Side-chain changes in a nanobody designed against a Lactobacillaceae flavoprotein domain-containing protein

The starting design was a 125-residue nanobody (VHH) directed at a flavoprotein domain-containing protein from Lactobacillaceae, possibly a single domain of it. Nothing was measured experimentally, and all structures and binding effects are computational predictions. Numbering is sequential along each chain and follows no antibody scheme.

Target sequence: MKRILLAGAMDATSQTFVRQLSENNQLQLTVYTPSAVTLPQTVTALTEETLDEGGLTAAMMDQDIVVALIPTIKLANTVTTLITAAQATGTSQVIVSRTDDIVELPGQIRDARRRLMTAHLNFDLVDGLAGVSTLLAVNPAPTAVFDPETSFPIEQMMS

Starting design: DVQLVESGGGSVQAGGSLRLSCAASGKTSGLRIMGWFRQAPGKEREGVAAGHRAFDVTYYADSVKGRFTVSLDNAENTVYLQMNSLKPEDTALYYCAAEKLFEDGALSPELYDYWGQGTQVTVSS

Computed backbone of the complex, before any changes:
Amino acid sequence: MKRILLAGAMDATSQTFVRQLSENNQLQLTVYTPSAVTLPQTVTALTEETLDEGGLTAAMMDQDIVVALIPTIKLANTVTTLITAAQATGTSQVIVSRTDDIVELPGQIRDARRRLMTAHLNFDLVDGLAGVSTLLAVNPAPTAVFDPETSFPIEQMMS
Amino acid sequence: DVQLVESGGGSVQAGGSLRLSCAASGKTSGLRIMGWFRQAPGKEREGVAAGHRAFDVTYYADSVKGRFTVSLDNAENTVYLQMNSLKPEDTALYYCAAEKLFEDGALSPELYDYWGQGTQVTVSS
């Protein structure tokens, strides 16, 4: 049973993504969000009007994978908060997903990269939910061969 | 610091096979991706193949799909490149690369800070 936290603002697309993930009975899903959400009963929803470091750290406790949904304008500062929370909780895998395609903020992206690369933690930086799907192999593209010897193929997540 | 050491290069006739290895040592905690790049004389360095260290995800240049296979041995901090059906245009200096952050565009050399010195692969017709 892999425990996955999804943290950040949720829209219809991200809620659909969570519903699709929830169909995998090898996953235990928690959502930490300021958004109003309608999700299956199997998903734990932690709803807060504002998200802060203390709440994020608490939500990350005992999670195997954290998916953080971050707009580019907040990327560098939110990454700093995620690094602190990951160190405090011992979270093993963090996927940072940029929720937009803004390229006119190169300082945010550059600073976030530098902070993530120097943290010496298990962080990934991807674009959108498509990037998250690729890493979690939740897309039914079974030709992406799961190597049972790697840490997080879907088959290992099911065991 | 991370040190990368390639091995397995050499000369082979077209249609032949080679297997490259690259071992990472030093401060390897946090390595997220390892991969292979190549540079032929007069050409830009190009991505060949890469593998994510934690998730079962691999990337291949179109020119090598179906012929090359990247694989990782996380216990040994090692990445391999199995090269089959080699062609003269595969002749290049092959570099191992690694990074402590995975990003989309995994075959872009600018995403990697750690590099080996390279191993020569020569494919004769």
């Amino acid at each position: 049973m892999k425990r996955i936290l999804l943290a950040g603002a949720m829209d219809a697309t991200s809620q659909t993504f969570v519903r699709q993930l929830s169909e995998n009975n090898q996953l235990q899903l928690t959502v930490y969000t300021p958004s109003a959400v309608t999700l299956p009963q199997t998903v734990t929803a932690l709803t807060e009007e504002t998200l802060d470091e203390g709440g994020l750290t608490a939500a990350m406790m005992d999670q195997d994978i954290v998916v953080a949904l971050i707009p580019t304008i907040k990327l560098a500062n939110t990454v700093t908060t995620l690094i602190t929370a990951a160190q405090a909780t011992g979270t093993s895998q963090v996927i940072v997903s940029r929720t937009d395609d803004i390229v006119e903020l190169p300082g945010q992206i550059r600073d976030a990269r530098r902070r993530l690369m120097t943290a010496h933690l298990n962080f990934d930086l991807v674009d959108g939910l498509a990037g998250v799907s690729t890493l979690l192999a939740v897309n039914p593209a079974p030709t992406a061969v799961f190597d049972p010897e790697t840490s997080f193929p879907i088959e290992q997540m099911m065991s | 610091d991370v040190q990368l050491v390639e091995s397995g290069g050499g000369s082979v006739q077209a249609g032949g096979s080679l297997r490259l290895s690259c071992a990472a040592s030093g401060k390897t905690s946090g390595l997220r991706i390892m991969g292979w790049f190549r540079q032929a004389p007069g050409k830009e360095r190009e991505g060949v193949a890469a593998g994510h260290r934690a998730f079962d995800v691999t990337y291949y240049a179109d020119s090598v799909k179906g012929r090359f296979t990247v694989s990782l041995d996380n216990a040994e901090n090692t990445v391999y490149l199995q090269m089959n059906s080699l062609k003269p245009e595969d002749t290049a200096l092959y570099y191992c690369a690694a990074e402590k952050l995975f990003e989309d565009g995994a075959l872009s050399p600018e995403l990697y800070d750690y590099w080996g010195q390279g191993t020569q692969v020569t494919v004769s017709s």

The nanobody sat across the target strand running from F123 to D127. In CDR1, R32 formed a salt bridge with target D124 and hydrogen-bonded to target Q93, N122 and the F123 backbone. In CDR2, H52 also bonded to D124, F55 rested on a hydrophobic patch of target I65, I95, L135 and L136, and V57 lay against target T134 and L135.

In CDR3, L101 fitted between the strand and the target helix carrying R113, L116 and M117. Binder F102 paired backbone to backbone with target L125, and E103 formed a salt bridge with target R113. Binder E99 and K100 met target M117 and H120, respectively, while D104 reached target V126 and D127.

Candidate 1. When R32->Y and Y59->V were modeled together, the complex was predicted to be greatly destabilized. No reliable binding position emerged, so the starting design was kept. Tyrosine cannot reproduce the salt bridge from R32 to target D124, which seemed the likelier cause, since Y59 in CDR2 had only grazed target T134. Neither change was tested alone.

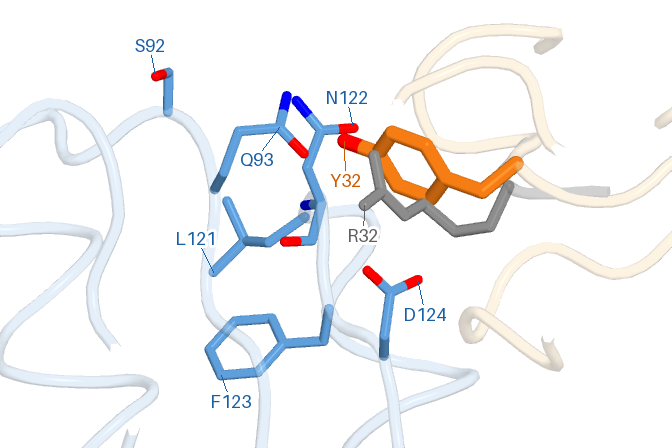
R32->Y laid onto the earlier pose near target Q93, N122, F123 and D124, with the old side chain gray, the new one orange and target residues blue. Each close-up shows one of several predicted models, with close polar atoms joined by dashes; a bond that most other predictions lack is treated as absent in the text.

Candidate 2. With Y59->F introduced, the predicted verdict for binding was improvement. The change removed only a hydroxyl from this CDR2 ring. Tyrosine had brushed target T134 and phenylalanine made no consistent contact, so the contacts did not explain the gain. F59 was carried forward in the best design so far.

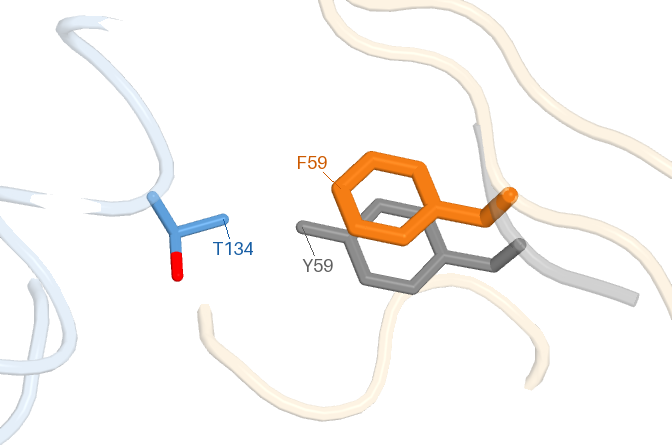
Y59->F beside target T134.

Candidate 3. In this binder, V57->S with L101->Q sharply reduced predicted binding. The variant could not be placed on the target with confidence and was dropped. V57 had covered target T134 and L135, while L101 had nestled against target R113, L116, M117, F123 and D124. Both changes put polar groups where hydrocarbon had been, probably making these surfaces more costly to bury.

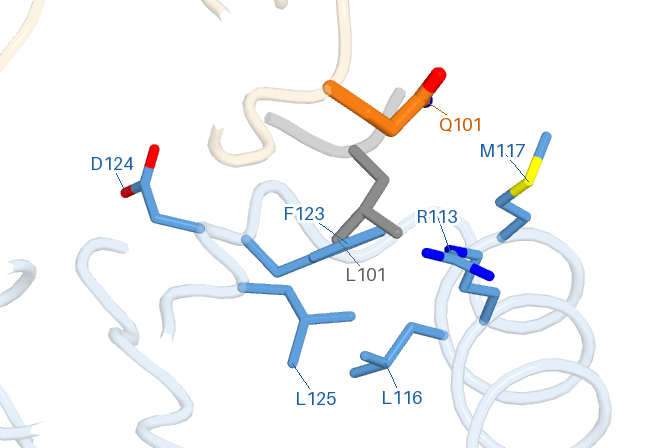
L101->Q among target R113, L116, M117, F123, D124 and L125.

Candidate 4. From what the model said, E99->M likely diminished binding by a wide margin. This CDR3 glutamate had only skimmed target M117. Methionine might seem a natural partner for another methionine, but it found no lasting contact, and binder K100 settled against M117 instead. These small shifts did not account for so large a loss. E99 stayed.

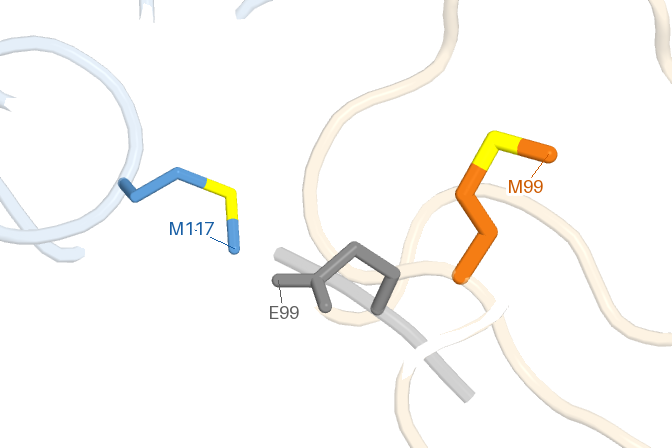
E99->M near target M117.

Candidate 5. F55->I with L101->G left the nanobody a far weaker binder in the prediction. No dependable pose was found, and the pair was discarded. Isoleucine stayed hydrophobic but lacked the broad ring that had covered target I65, I95 and L135. Glycine removed the side chain lying against target L116 and M117 and could also have loosened CDR3. Either loss might have been enough.

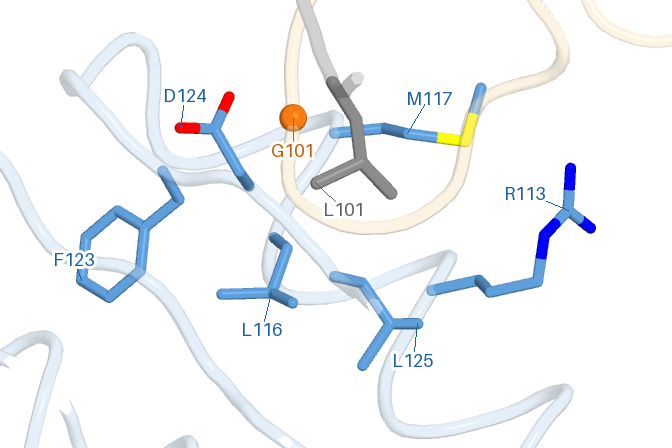
L101->G laid onto the earlier pose, with target R113, L116, M117, F123 and L125.

Candidate 6. When S29->G and F55->G were modeled, the computed complex was severely destabilized. Its geometry became uncertain, and candidate 2 remained the best design so far. S29 in CDR1 had been at the fringe of target H120, whereas F55 had covered target I65, I95 and L135. Uncovering that hydrophobic patch was the more plausible cause, although a glycine at 29 may also have unsettled its loop.

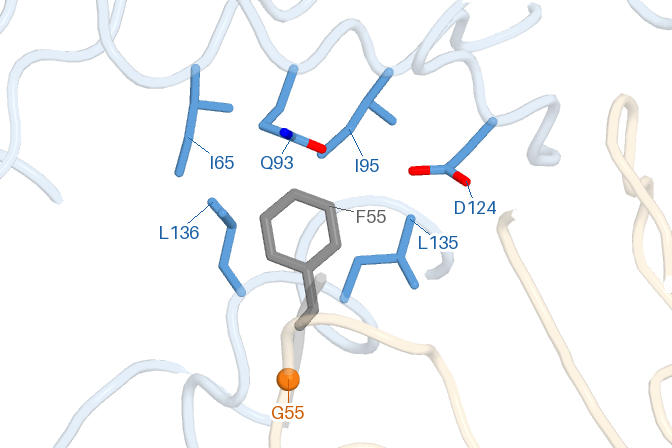
F55->G laid onto the earlier pose, facing target I65, I95, L135 and L136.

Candidate 7. With R32->Q and L101->D introduced, the predicted verdict was heavy impairment. The model gave no trustworthy arrangement, and neither change was kept. Glutamine can hydrogen-bond but lacks the charge that had paired R32 with target D124. Aspartate brought a negative charge to the leucine's place beside target L116 and M117, also near D124. Poor burial and charge repulsion could both have contributed.

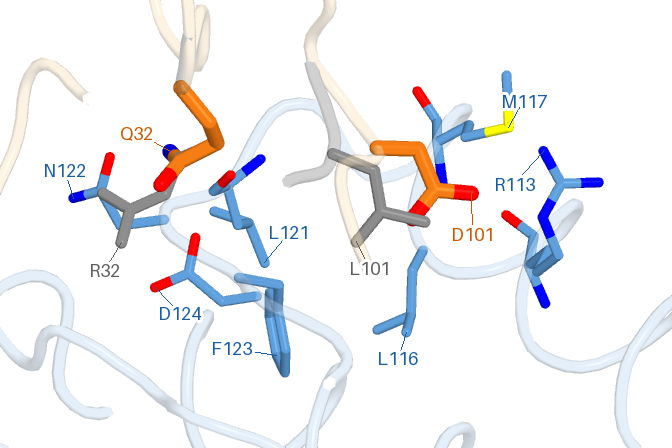
R32->Q and L101->D laid onto the earlier pose, with target R113, L116, M117, N122, F123 and D124.

Candidate 8. In this binder, G30->N with E99->P boosted predicted binding. G30 in CDR1 had made only glancing contact with the target loop of H120, L121 and N122. Asparagine lay against H120 and L121 and hydrogen-bonded to N122 and the H120 backbone, a good use of a short amide on a largely polar loop. P99 had no regular target contact, though it may have stiffened CDR3.

Elsewhere, binder F59 came to rest on target T134. Binder R32 lost its bond to the target F123 backbone, H52 its close packing with target D124, and L101 its contact with F123. The new bonds from N30 offered the most visible explanation, but the credit belonged to the pair, and both changes were carried forward.

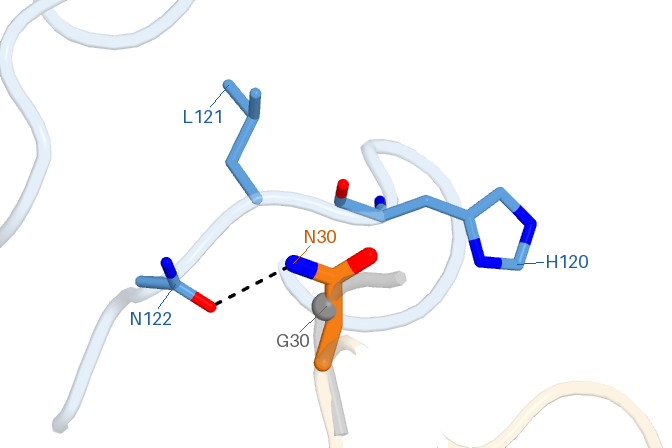
G30->N beside target H120, L121 and N122.

Candidate 9. According to the model, A54->G with G105->P likely enhanced binding. Position 54 in CDR2 just brushed target Q93 before and after, and position 105 in CDR3 had no persistent contact in either form. Binder R32, however, now lay closely against target D124, and V57 gained contact with target A137. The effect was perhaps indirect, with glycine allowing CDR2 to adjust or proline restraining CDR3. This became the best design so far.

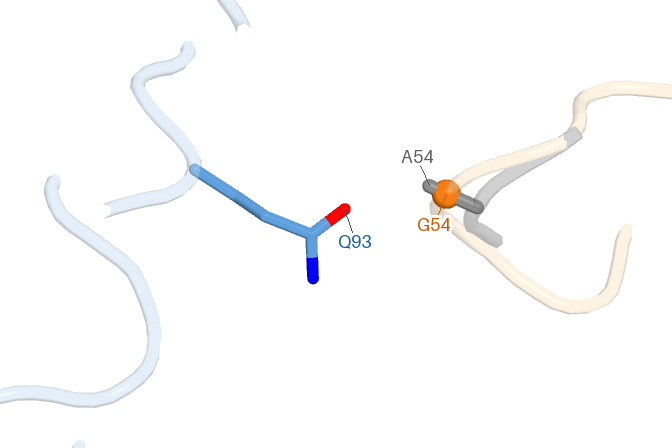
A54->G near target Q93.

Candidate 10. R32->N with D56->S left a much weaker binder by prediction. N32 still touched target N122 and hydrogen-bonded to D124 and the F123 backbone, but the salt bridge and the bond to target Q93 were gone. Binder N30 also lost its contact with target L121 and its bond to N122. Position 56 in CDR2 had no stable contact before or after, suggesting that a short, neutral residue at 32 was the main problem. The pair was dropped.

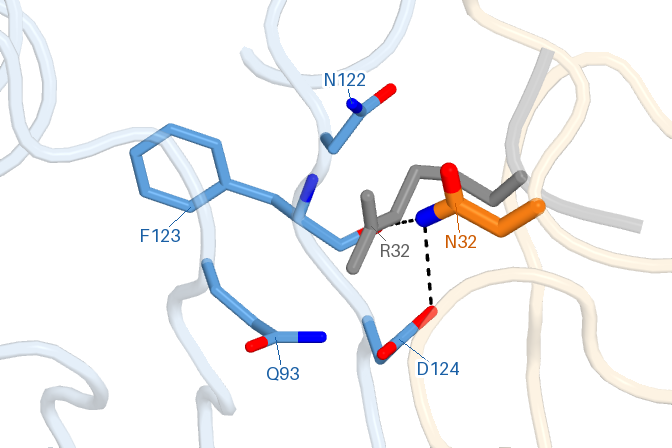
R32->N with target Q93, N122, F123 and D124.

Candidate 11. When V57->Y and K100->R were modeled, the complex was predicted to be strongly destabilized. Valine had fitted against target L135 and A137, but tyrosine met only T134. R100 touched target M117 as lysine had, while binder R32 lost its close packing with target D124. The ring may have been too bulky for the valine's place, although the arginine could not be ruled out. Neither was kept.

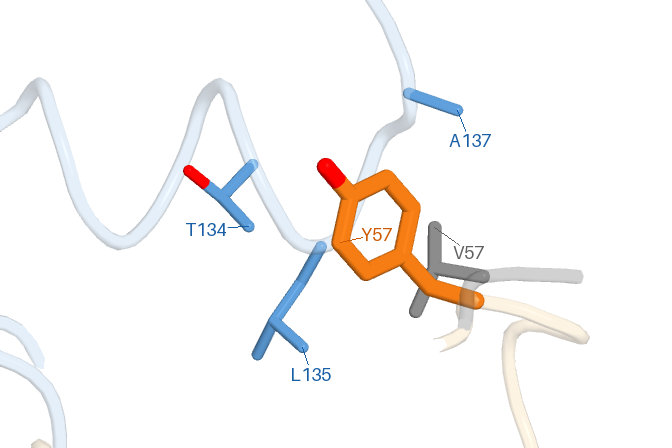
V57->Y near target T134, L135 and A137.

Candidate 12. With K100->A and D104->S introduced, the computed verdict for binding was impairment. A100 still reached target M117. S104 kept the backbone bond to target L125 but gave up the aspartate's contacts with V126 and D127, including a hydrogen bond to the D127 backbone. Serine did remove a close approach of two negative charges, but the lost contacts, or the shortening of K100, apparently outweighed that relief. Candidate 9 stood.

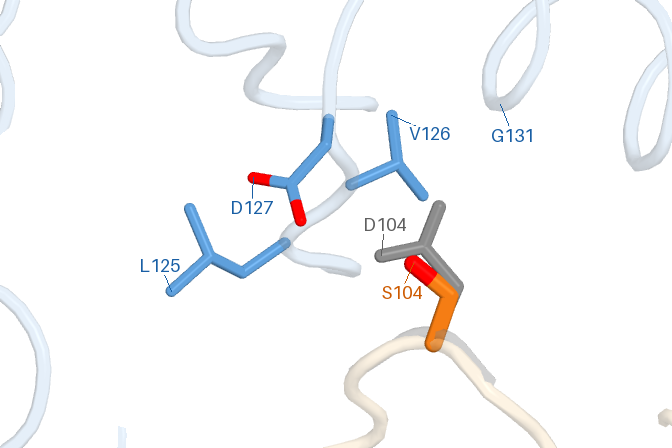
D104->S alongside target L125, V126, D127 and G131.

Candidate 13. In this binder, R32->S with K100->V greatly reduced predicted binding. V100 preserved the contact with target M117. S32 managed a hydrogen bond to target D124 but lost the salt bridge and the contacts with Q93 and N122. As in candidate 10, binder N30 lost its hold on target L121 and N122, suggesting that the arginine also helped to seat its CDR1 neighbor. The changes were set aside.

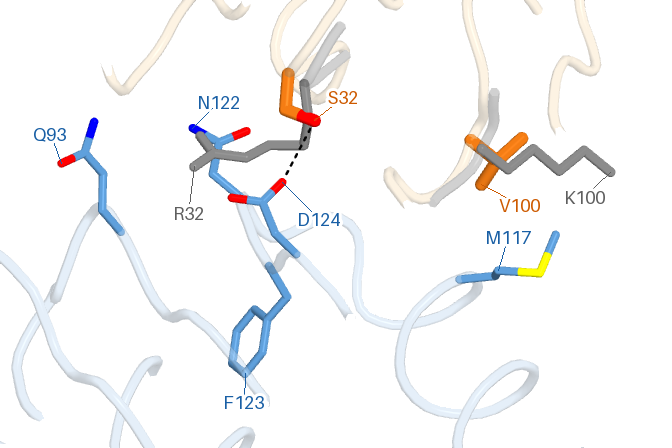
R32->S and K100->V with target Q93, M117, N122, F123 and D124.

Candidate 14. From what the model said, N30->I with F59->L likely diminished binding drastically. No credible docking remained, and the pair was rejected. The isoleucine side chain could not replace the amide's hydrogen bonding at target H120 and N122, and leucine removed the ring lying on target T134. Since glycine had been tolerated at 30, lost bonds alone seemed insufficient. The branched bulk of isoleucine or the missing ring may have mattered too.

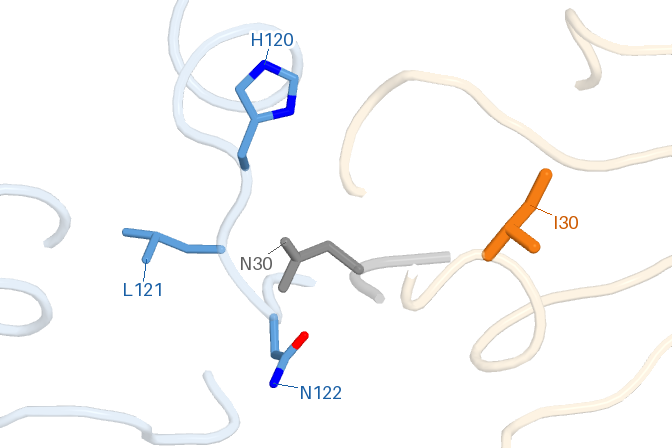
N30->I laid onto the earlier pose, beside target H120, L121 and N122.

Candidate 15. G54->E with L101->I left the nanobody a far poorer predicted binder. Its placement was unresolved, and neither change was adopted. Leucine had fitted against target R113, L116, M117 and L125. Isoleucine is equally hydrophobic but branches nearer the backbone, so shape may have mattered. Glutamate, however, added bulk and charge near target Q93 and could itself have been responsible.

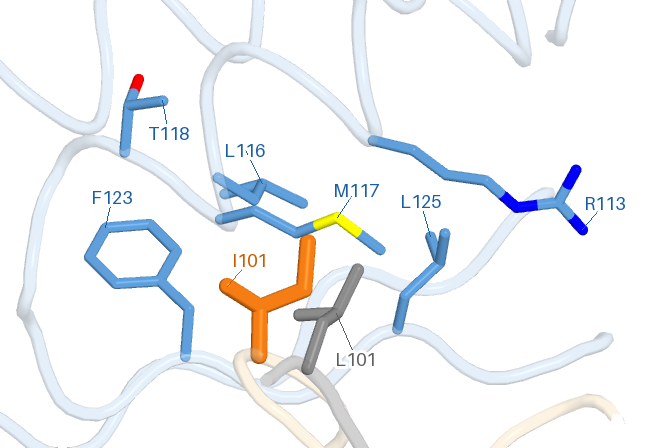
L101->I laid onto the earlier pose, among target R113, L116, M117 and L125.

Candidate 16. When N30->S and L101->P were modeled, the predicted complex was badly destabilized. No well-defined pose survived, and the pair was dropped. Serine was probably too short to span target H120 and N122 as asparagine had. Proline removed the leucine's reach toward target L116 and M117 and may have distorted the backbone next to binder F102, which had paired with target L125.

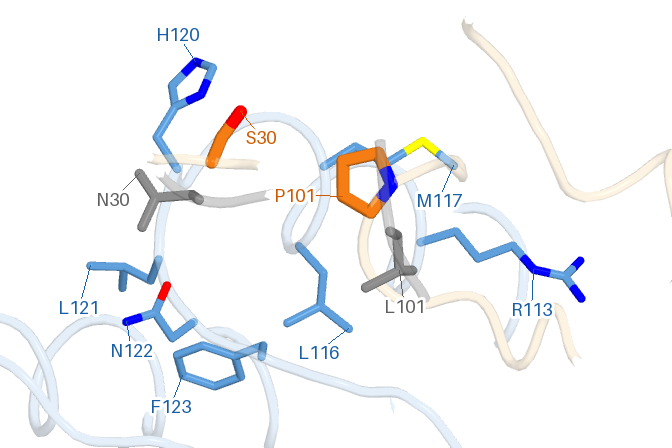
L101->P and N30->S laid onto the earlier pose, with target R113, L116, M117, H120, L121 and N122.

The best design overall was candidate 9, carrying G30->N, A54->G, Y59->F, E99->P and G105->P. It was predicted to bind far better than the start, with a confidently modeled interface.

Final design: DVQLVESGGGSVQAGGSLRLSCAASGKTSNLRIMGWFRQAPGKEREGVAAGHRGFDVTFYADSVKGRFTVSLDNAENTVYLQMNSLKPEDTALYYCAAPKLFEDPALSPELYDYWGQGTQVTVSS

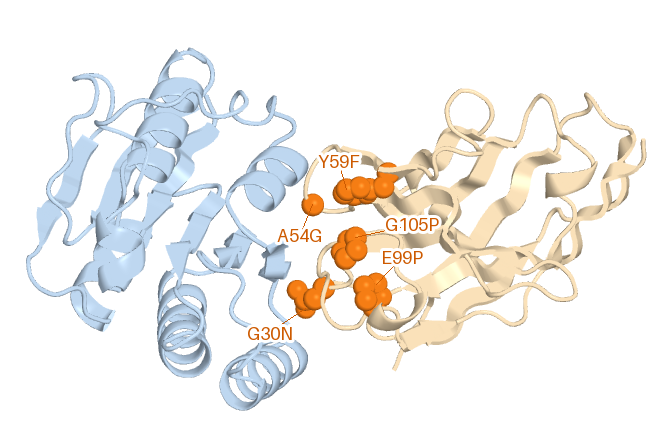
The whole final complex, with the target pale blue, the binder pale orange and side chains that differ from the start as orange spheres.

For this target, the predictions favored polar partners around the F123 to D127 strand, with well-fitted hydrophobic side chains on either side. On the polar side, that meant a long, positive R32 for target D124 and Q93, supported by H52, and a short amide at 30 for the target H120 to N122 loop. Binder F102 and D104 paired with the strand's backbone, and E103 answered the charge of target R113. The favored hydrophobic residues were leucine at 101 for target L116, M117 and L125, a phenylalanine ring at 55 for target I65, I95, L135 and L136, and compact valine at 57 for target L135 and A137. At the margins, the predictions favored F59, K100, glycine at 54 and prolines at 99 and 105.

They argued against neutral replacements for R32, any of the tested substitutes for L101, smaller residues at 55, serine or tyrosine at 57, serine at 104 and methionine at 99. Only Y59->F and E99->M were tested singly, so the other preferences remained inferences from paired changes and modeled contacts.